A nanobody against a Pseudomonas LprI family protein

The target was a lysozyme inhibitor of the LprI family from Pseudomonas, with the sequence: MRKPETKTTWDSAHCAYAMREAAKDAVKEKYQNALATAKEYVDEGSLPKNVPAMMPPAQAAWEKFVEADCGVVGALVTGTASSTYQILCEYKHQIQRLHDLDHW

The starting binder was a nanobody, numbered sequentially along its chain: QVQLVESGGGLVRPGGSLRLSCAASGSSSGPGIMGWYRQAPGKQRELVARIIGFERIGYADSVKGRFTISRDNAKNAVYLQMNSLKPEDTAVYYCNARGSISSTEQYWGQGTQVTVSS

The two are predicted to dock like this:
């Protein structure tokens, strides 16, 4: 029957995936709000025109870093847990990015 | 939640000076972006001055050279020194705060009236 305290690799992977996706969506929204606000401030004359132009490359570079870094983490693990370790690595980077974006 | 309280408005003759103050308080103290907007009757609210972070300052063209924004980070306060006032500066002045450029929440004070008249 059901064993609510029993966990499997499949259950852990699904939870990790869901956590990562939610965190990625939150980072995307926060980044998009920052870009929109920066453009508004340029229009109002309180921010230099080059600042919004710098934001997309910075975000893209961070995304590429996360992919590469977590690719290494996943590759250091064999078997079915490899993808879970990579996903959790990516999740941790999303959480840190949310905090770092608070300083933009 | 941040609460903003403006003070320092009043009636002054053309060429005079006023200093506006805005104190920020609340559970989310220390907003990274603070500034002043103004709204004259029948007009849209417009930016007057803004401090982003510690020292990035922007001014509306109409006030450059006459107004100076400053902040006291220890007191979570922002000030607007208004010199060489003109009748065109007559408006309600609002303090504004935002935690960062990425934040969706903005906070507004209730405004303080500035009237420049003979």
């Amino acid at each position: 029957m059901r064993k609510p305290e029993t966990k499997t690799t499949w259950d852990s992977a699904h939870c990790a995936y869901a956590m990562r996706e939610a965190a990625k969506d939150a980072v995307k929204e926060k980044y998009q709000n920052a870009l929109a606000t920066a453009k508004e401030y340029v229009d109002e004359g309180s921010l230099p025109k080059n600042v919004p132009a710098m934001m997309p490359p910075a975000q893209a570079a961070w995304e590429k870093f996360v992919e590469a870094d977590c690719g290494v983490v996943g590759a250091l693990v064999t078997g079915t847990a490899s993808s879970t370790y990579q996903i959790l690595c990516e999740y941790k980077h999303q959480i840190q990015r949310l905090h770092d974006l608070d300083h933009w | 939640q941040v609460q903003l309280v403006e003070s320092g408005g009043g009636l002054v003759r053309p060429g005079g000076s006023l200093r506006l103050s805005c104190a920020a308080s609340g559970s989310s103290s220390g907003p990274g972006i603070m500034g002043w907007y103004r709204q004259a009757p029948g007009k849209q609210r417009e930016l007057v001055a803004r401090i982003i972070g510690f020292e990035r300052i922007g001014y509306a063209d109409s006030v450059k050279g006459r107004f100076t924004i400053s902040r006291d980070n220890a007191k979570n306060a922002v000030y607007l020194q208004m010199n060489s006032l003109k009748p065109e500066d007559t408006a309600v002045y609002y303090c504004n705060a935002r935690g960062s450029i990425s934040s969706t929440e903005q906070y507004w004070g209730q405004g303080t009236q500035v009237t420049v008249s003979s």

All structures and outcomes described here are predictions from a structural model, and none was verified by measurement.

The first variant changed the binder's serine 100 to asparagine. This CDR3 serine had rested against the target's Asp102. The predicted outcome for engagement of the target was an improvement, and the mutation was kept. Asn100 held that contact and added a hydrogen bond to the Asp102 backbone, probably because its amide reached farther than the serine hydroxyl.

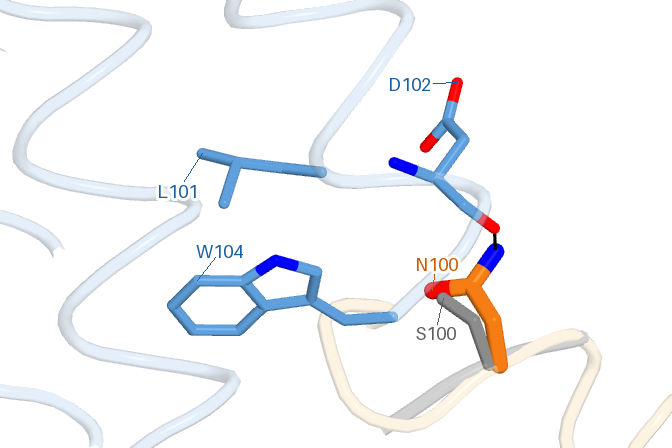
Serine 100 to asparagine near target Leu101, Asp102 and Trp104, with the old side chain gray, the new one orange and target residues blue. The close-ups each come from a single predicted structure, whose polar contacts are dashed; a bond that most other predictions lack is treated as absent in the text.

The next variant combined arginine 50 to lysine, arginine 98 to phenylalanine and serine 102 to threonine. On the target, Arg50 of CDR2 had formed a salt bridge with Glu44, hydrogen bonded to Ser46 and lain against Tyr41. In CDR3, Arg98 had hydrogen bonded to target Thr37 and Tyr41, and Ser102 to the target's Leu101 backbone. With these mutations, the model showed much looser binding. No reliable arrangement of the complex emerged, so no single change could be blamed, although phenylalanine could not have supplied the arginine's hydrogen bonds.

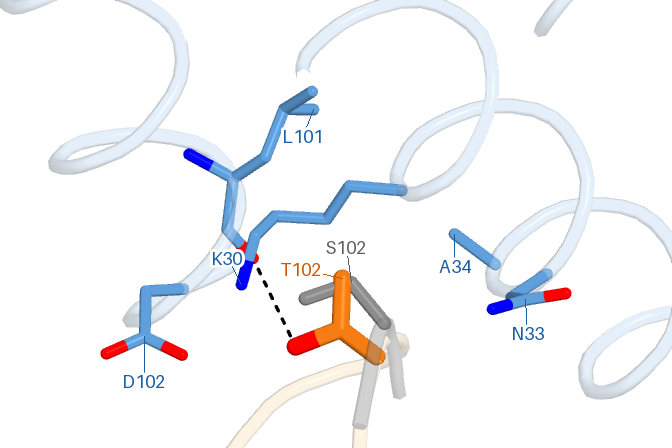
Serine 102 to threonine near target Lys30, Asn33, Ala34 and Leu101.

Arginine 50 to asparagine was then tried with asparagine 100 to histidine and serine 102 to tyrosine. The original side chains had bonded to target Glu44 and Ser46, the Asp102 backbone and the Leu101 backbone, respectively. Under these mutations, predicted affinity moved sharply downward. The binder's placement became uncertain. A short, neutral asparagine could not form the salt bridge, and the rings may have crowded CDR3.

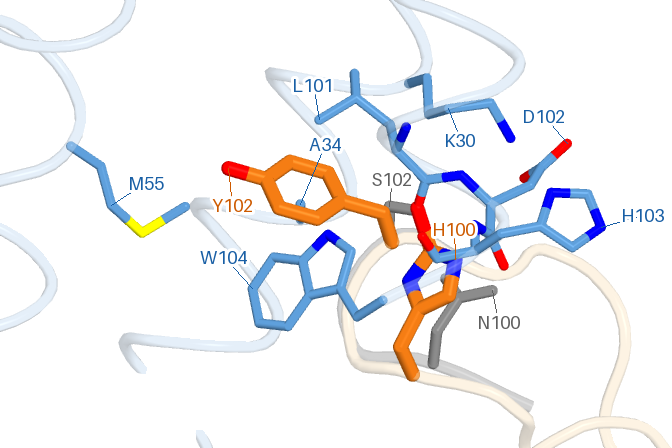
Serine 102 to tyrosine and asparagine 100 to histidine near target Lys30, Leu101 and Asp102.

Another variant paired glutamate 55 to aspartate with isoleucine 101 to phenylalanine. Glu55, in CDR2, had made no lasting contact, while Ile101, in CDR3, had lain against target Thr37, Ala38 and Trp104. Once these were introduced, the modelled interaction strengthened, and both were carried forward. Phe101 also reached target Ala34, Tyr41 and Leu47, and its backbone bonded to that of Trp104. Asp55 stayed clear of the target. The ring plausibly filled a largely hydrophobic hollow more completely, although it was not tested alone.

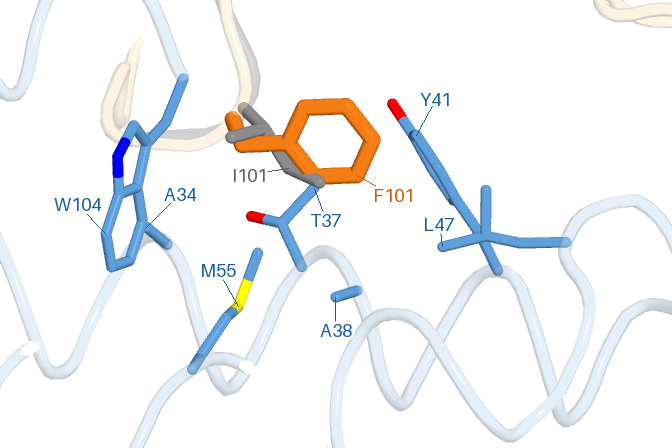
Isoleucine 101 to phenylalanine among target Ala34, Thr37, Ala38, Tyr41, Leu47 and Trp104.

Arginine 50 to alanine came next, with glycine 58 to asparagine. Arg50 had engaged target Tyr41, Glu44 and Ser46, whereas Gly58, also in CDR2, had only grazed Ser46. This variant was predicted to bind far less tightly than the best design so far. The model could not settle on a complex. Removing the arginine's charge and reach was a likely cause, though the asparagine may have contributed.

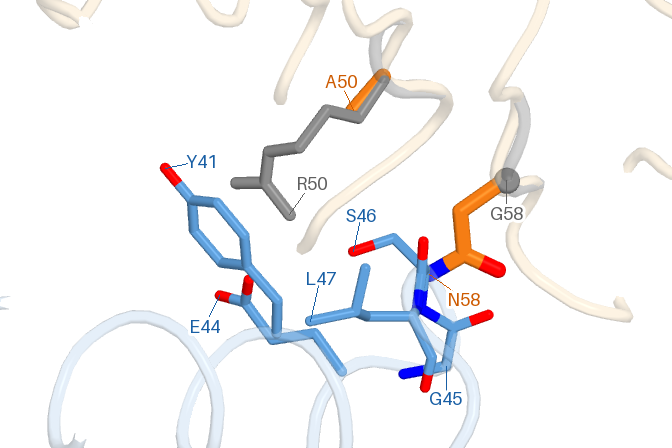
Arginine 50 to alanine and glycine 58 to asparagine, overlaid on the earlier pose near target Tyr41, Glu44 and Ser46.

The following variant carried arginine 56 to isoleucine, arginine 98 to glutamine and phenylalanine 101 to leucine. Arg56, in CDR2, had leaned on target Pro48, Arg98 had bonded to target Thr37 and Tyr41, and Phe101 had occupied the hollow. The computed outcome was a large loss. Ile56 touched target Leu47 instead, Gln98 bonded only to Tyr41, and Leu101 no longer packed against target Thr37, Ala38 or Leu47. The binder's framework Tyr37 also let go of target Glu44. The smaller side chains seemed to leave the interface underfilled.

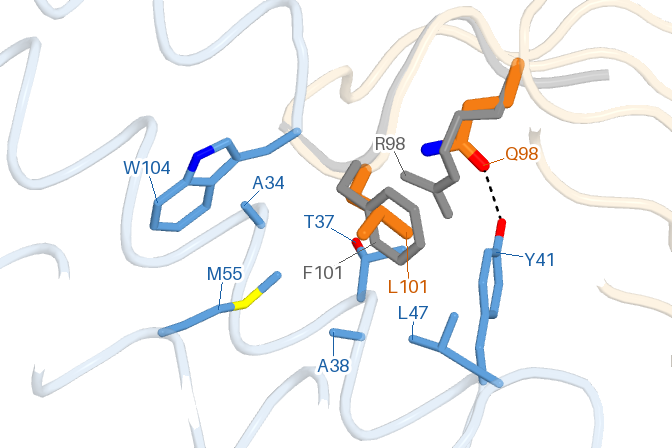
Phenylalanine 101 to leucine and arginine 98 to glutamine near target Thr37, Ala38, Tyr41 and Leu47.

Isoleucine 33 to proline, in CDR1, was combined with isoleucine 52 to methionine, in CDR2, and phenylalanine 101 to tyrosine. All three original residues had touched target Tyr41. With these in place, the prediction was much looser binding. Each replacement still touched Tyr41, and Met52 added target Ser46 and Leu47. However, the binder's Tyr101 lost Leu47 and exchanged its backbone bond with target Trp104 for one with Asp102, while its Asn100 lost the bond to Asp102. The added hydroxyl may have suited the hollow poorly and displaced the loop.

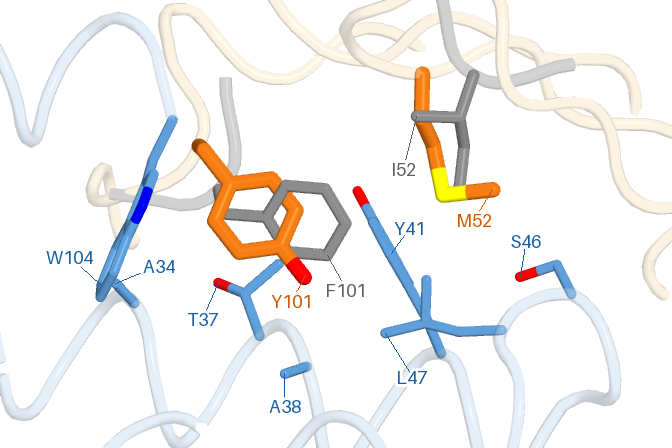
Phenylalanine 101 to tyrosine and isoleucine 52 to methionine near target Tyr41, Ser46, Leu47 and Trp104.

Phenylalanine 101 to tyrosine was also tried with arginine 56 to tryptophan and asparagine 100 to arginine. The old residues had contacted the target's hollow, Pro48 and Asp102, respectively. Under this combination, computed affinity fell steeply. No dependable structure resulted, and the added bulk at any of these sites could have been responsible.

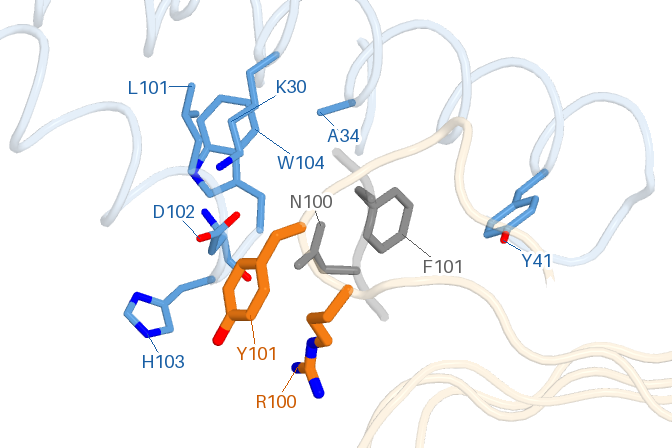
Phenylalanine 101 to tyrosine and asparagine 100 to arginine, overlaid on the earlier pose near target Tyr41, Asp102 and Trp104.

The next mutations were isoleucine 33 to tyrosine, asparagine 100 to valine and phenylalanine 101 to isoleucine. Ile33 and Phe101 had both met target Tyr41, and Asn100 had bonded to the target's Asp102 backbone. Once they were introduced, the predicted interaction weakened greatly. The binding geometry was unresolved. Isoleucine had been accommodated at 101 before, which suggested a part for the bulky tyrosine or for valine's lack of a polar group.

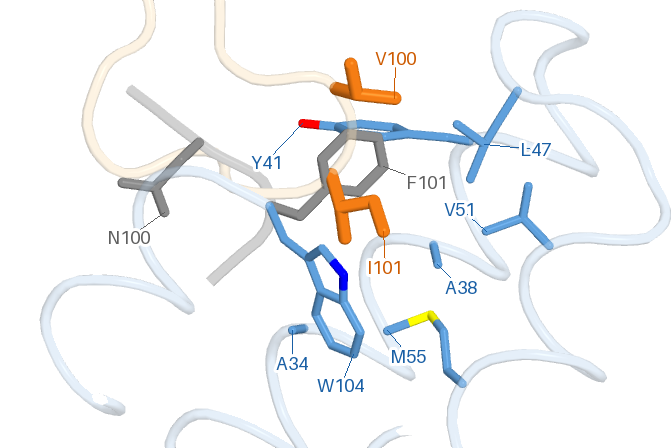
Phenylalanine 101 to isoleucine and asparagine 100 to valine near target Ala38, Tyr41, Leu47 and Trp104.

Within CDR3, one variant made arginine 98 to serine, phenylalanine 101 to glutamine and serine 103 to arginine. All had touched target Thr37, Ser103 only faintly, and Arg98 and Phe101 had also met Tyr41. The variant was expected to bind far less tightly than the best design so far. It had no trustworthy placement. A polar amide in the hollow and a much shorter residue at 98 probably both counted against it.

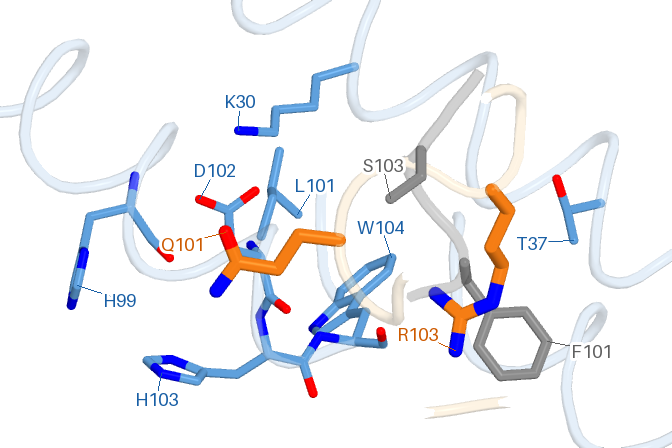
Phenylalanine 101 to glutamine and serine 103 to arginine, overlaid on the earlier pose near target Thr37, Asp102 and Trp104.

Arginine 50 to isoleucine was joined by glycine 58 to histidine and serine 102 to glutamine. Arg50 had paired with target Glu44, Gly58 had brushed target Ser46, and Ser102 had sat by target Lys30, bonded to the Leu101 backbone. The predicted outcome was a large loss. The model found no convincing complex. Isoleucine could offer the glutamate no charge, and glutamine may have been too long for the serine's place.

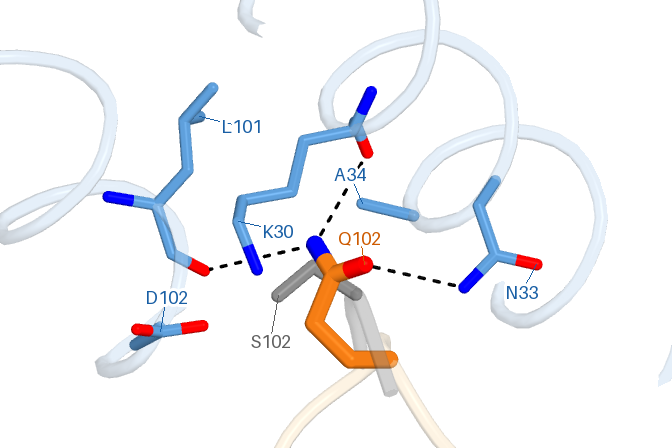
Serine 102 to glutamine near target Lys30, Asn33, Ala34 and Leu101.

Next came phenylalanine 54 to aspartate in CDR2, glycine 58 to alanine, and glycine 99 to lysine in CDR3. Only Gly58 had approached the target, at Ser46. With these mutations, the model showed tighter binding, and all were kept. The methyl group of Ala58 now rested on Ser46, while Asp54 and Lys99 made no steady contact. Closing a small gap may have helped, as might stiffening the loops by replacing glycines, but the effects could not be separated.

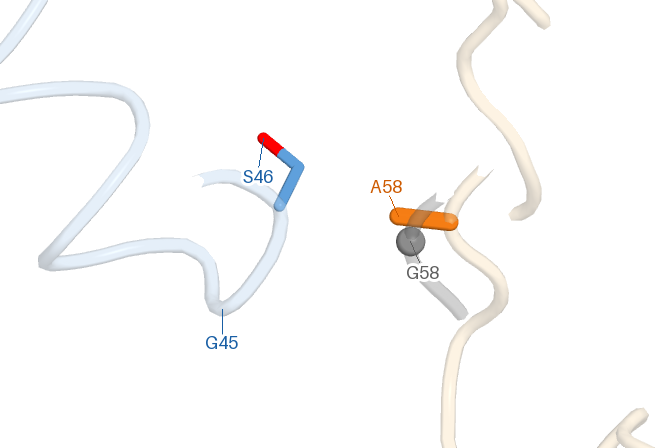
Glycine 58 to alanine beside target Gly45 and Ser46.

Alanine 58 to histidine was paired with asparagine 100 to lysine. The old residues had contacted target Ser46 and Asp102, respectively. Under these mutations, predicted affinity moved downward. His58 still touched Ser46, and Lys100 traded the backbone hydrogen bond for a salt bridge with Asp102. New hydrogen bonds appeared elsewhere, but the binder's Ile33 and Ile52 came away from target Tyr41. The polar gains apparently did not repay the lost packing.

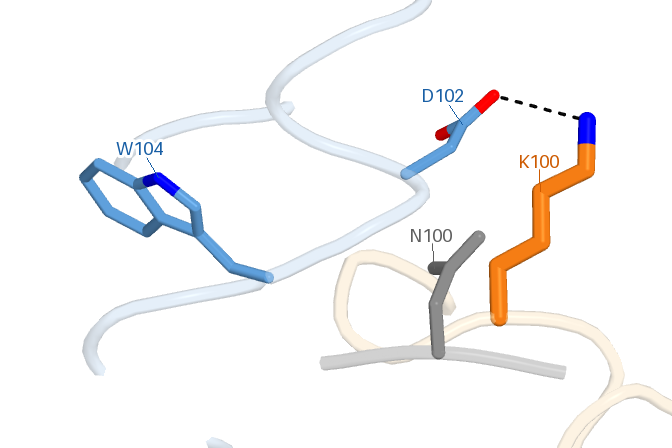
Asparagine 100 to lysine near target Asp102 and Trp104.

Another variant combined arginine 50 to lysine, isoleucine 52 to tyrosine and phenylalanine 101 to isoleucine. Each old residue had touched target Tyr41, and Arg50 had also bonded to Glu44 and Ser46. Once these were introduced, the modelled interaction weakened greatly. Lys50 kept the salt bridge but not the Ser46 hydrogen bond, while Tyr52 formed its own bonds to Ser46. Ile101 lost target Ala34, Tyr41 and Leu47 and the backbone bond with Trp104, and the binder's Arg98 lost its bond to Thr37. Preserving the charge seemed insufficient when the hollow was less well filled.

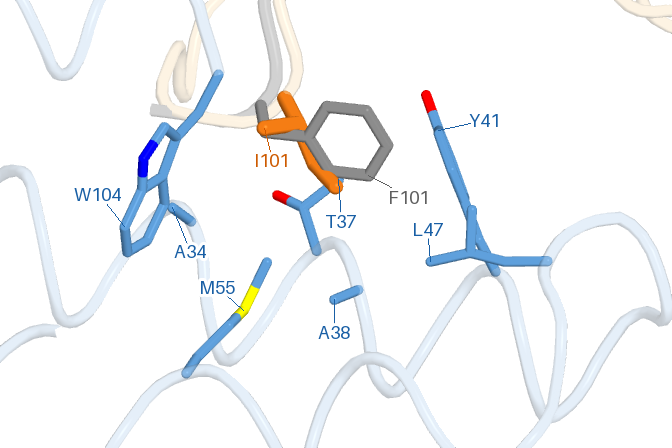
Phenylalanine 101 to isoleucine among target Ala34, Thr37, Ala38, Tyr41, Leu47 and Trp104.

Alanine 58 to serine and asparagine 100 to serine were tried with threonine 104 to proline, in CDR3. The old residues had touched target Ser46, Asp102 and Asn33, respectively. This variant was predicted to bind less tightly than the best design so far. Ser58 gained a hydrogen bond to the Ser46 backbone and Pro104 stayed on Asn33, but Ser100 lacked the bond to Asp102. The binder's Ile33 and Ile52 again left target Tyr41. Part of the loss probably came from undoing the earlier gain at 100.

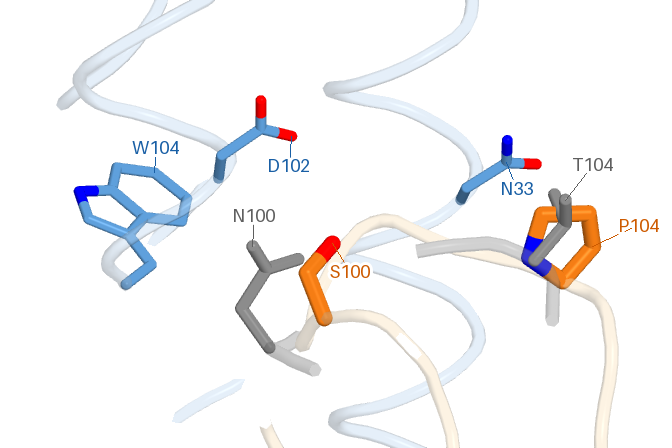
Asparagine 100 to serine and threonine 104 to proline near target Asn33, Asp102 and Trp104.

Threonine 104 to proline was then combined with proline 31 to methionine in CDR1 and glutamate 105 to aspartate in CDR3. Only Thr104 had been in steady contact, with target Asn33. The computed outcome was an improvement, and these mutations were retained. Pro104 only skimmed Asn33, the other new residues stayed off the target, and the binder's Ser102 settled against target Leu101. The contacts explained little of the gain, which may have reflected loop shape.

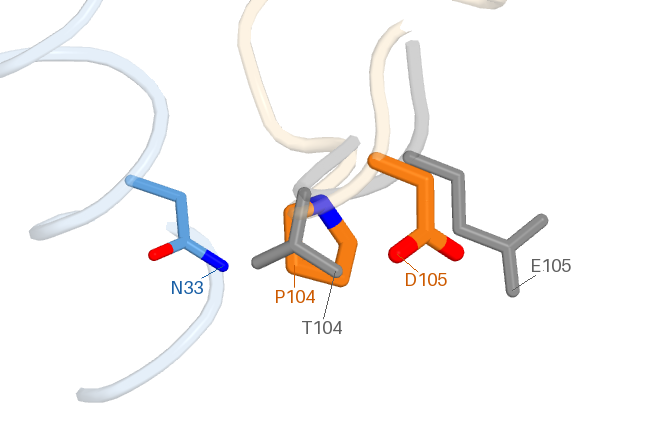
Threonine 104 to proline and glutamate 105 to aspartate near target Asn33.

Isoleucine 52 to leucine was made alone. The isoleucine had lain against target Tyr41. With leucine there, the prediction was much looser binding. Leu52 made no steady contact, the binder's Arg56 left target Pro48, and its Asn100 lost the bond to the target's Asp102 backbone, although other hydrogen bonds formed. Since these side chains are isomers, the position of the branch probably mattered more than hydrophobicity.

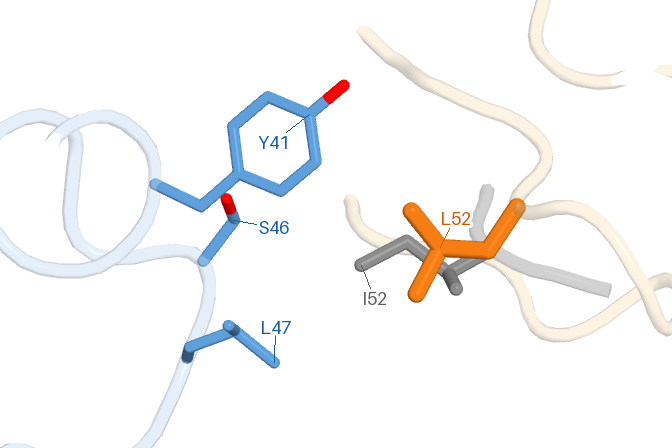
Isoleucine 52 to leucine near target Tyr41, Ser46 and Leu47.

Arginine 98 to tyrosine was paired with serine 102 to aspartate. Arg98 had bonded to target Thr37 and Tyr41, and Ser102 had engaged target Lys30, Asn33 and Leu101. Under these mutations, predicted affinity dropped sharply. The complex could not be placed with confidence. Tyrosine may have been unable to reproduce the arginine's bonds, and a carboxylate could not donate a hydrogen bond to a backbone carbonyl.

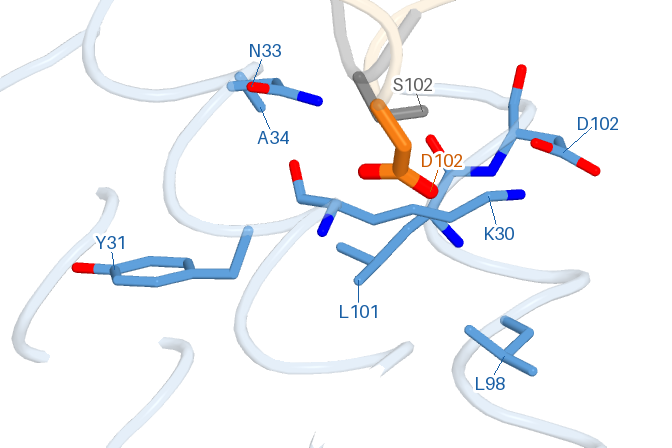
Serine 102 to aspartate, overlaid on the earlier pose near target Lys30, Asn33, Leu101 and Asp102.

The best design overall carried Met31, Asp54, Asp55, Ala58, Lys99, Asn100, Phe101, Pro104 and Asp105. It was predicted to bind far better than the starting nanobody, through a confidently modelled interface, and its sequence was: QVQLVESGGGLVRPGGSLRLSCAASGSSSGMGIMGWYRQAPGKQRELVARIIGDDRIAYADSVKGRFTISRDNAKNAVYLQMNSLKPEDTAVYYCNARKNFSSPDQYWGQGTQVTVSS

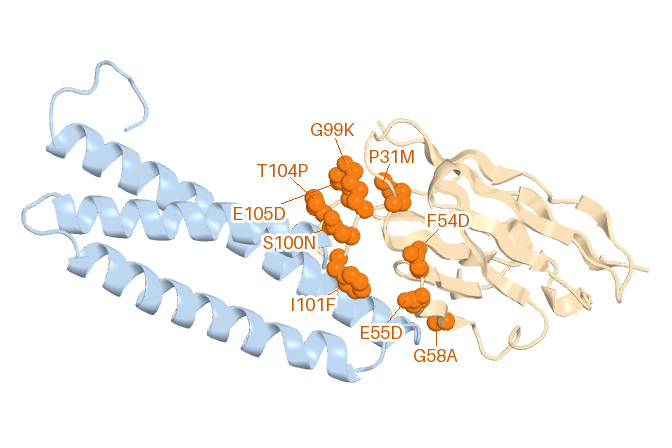
The final complex, with the target pale blue, the binder pale orange and side chains that differ from the start as orange spheres.

For this target, the predictions favored phenylalanine at binder position 101, filling the hollow lined by target Ala34, Thr37, Ala38, Tyr41, Leu47 and Trp104. They favored isoleucines at 33 and 52 against target Tyr41, arginine at 50 for target Glu44 and Ser46, and arginine at 98 for target Thr37 and Tyr41. The binder's Tyr37 and Arg56 added support at target Glu44 and Pro48. Compact side chains suited the remaining sites: asparagine at 100 and serine at 102 to bond to the target's backbone, and alanine at 58 against target Ser46.

The predictions argued against leucine at 52, smaller or more polar residues at 101, and replacing Arg50, Arg98 or Ser102, although of these only the leucine was tested alone. They also discouraged gaining hydrogen bonds or salt bridges at the expense of packing around the target's Tyr41.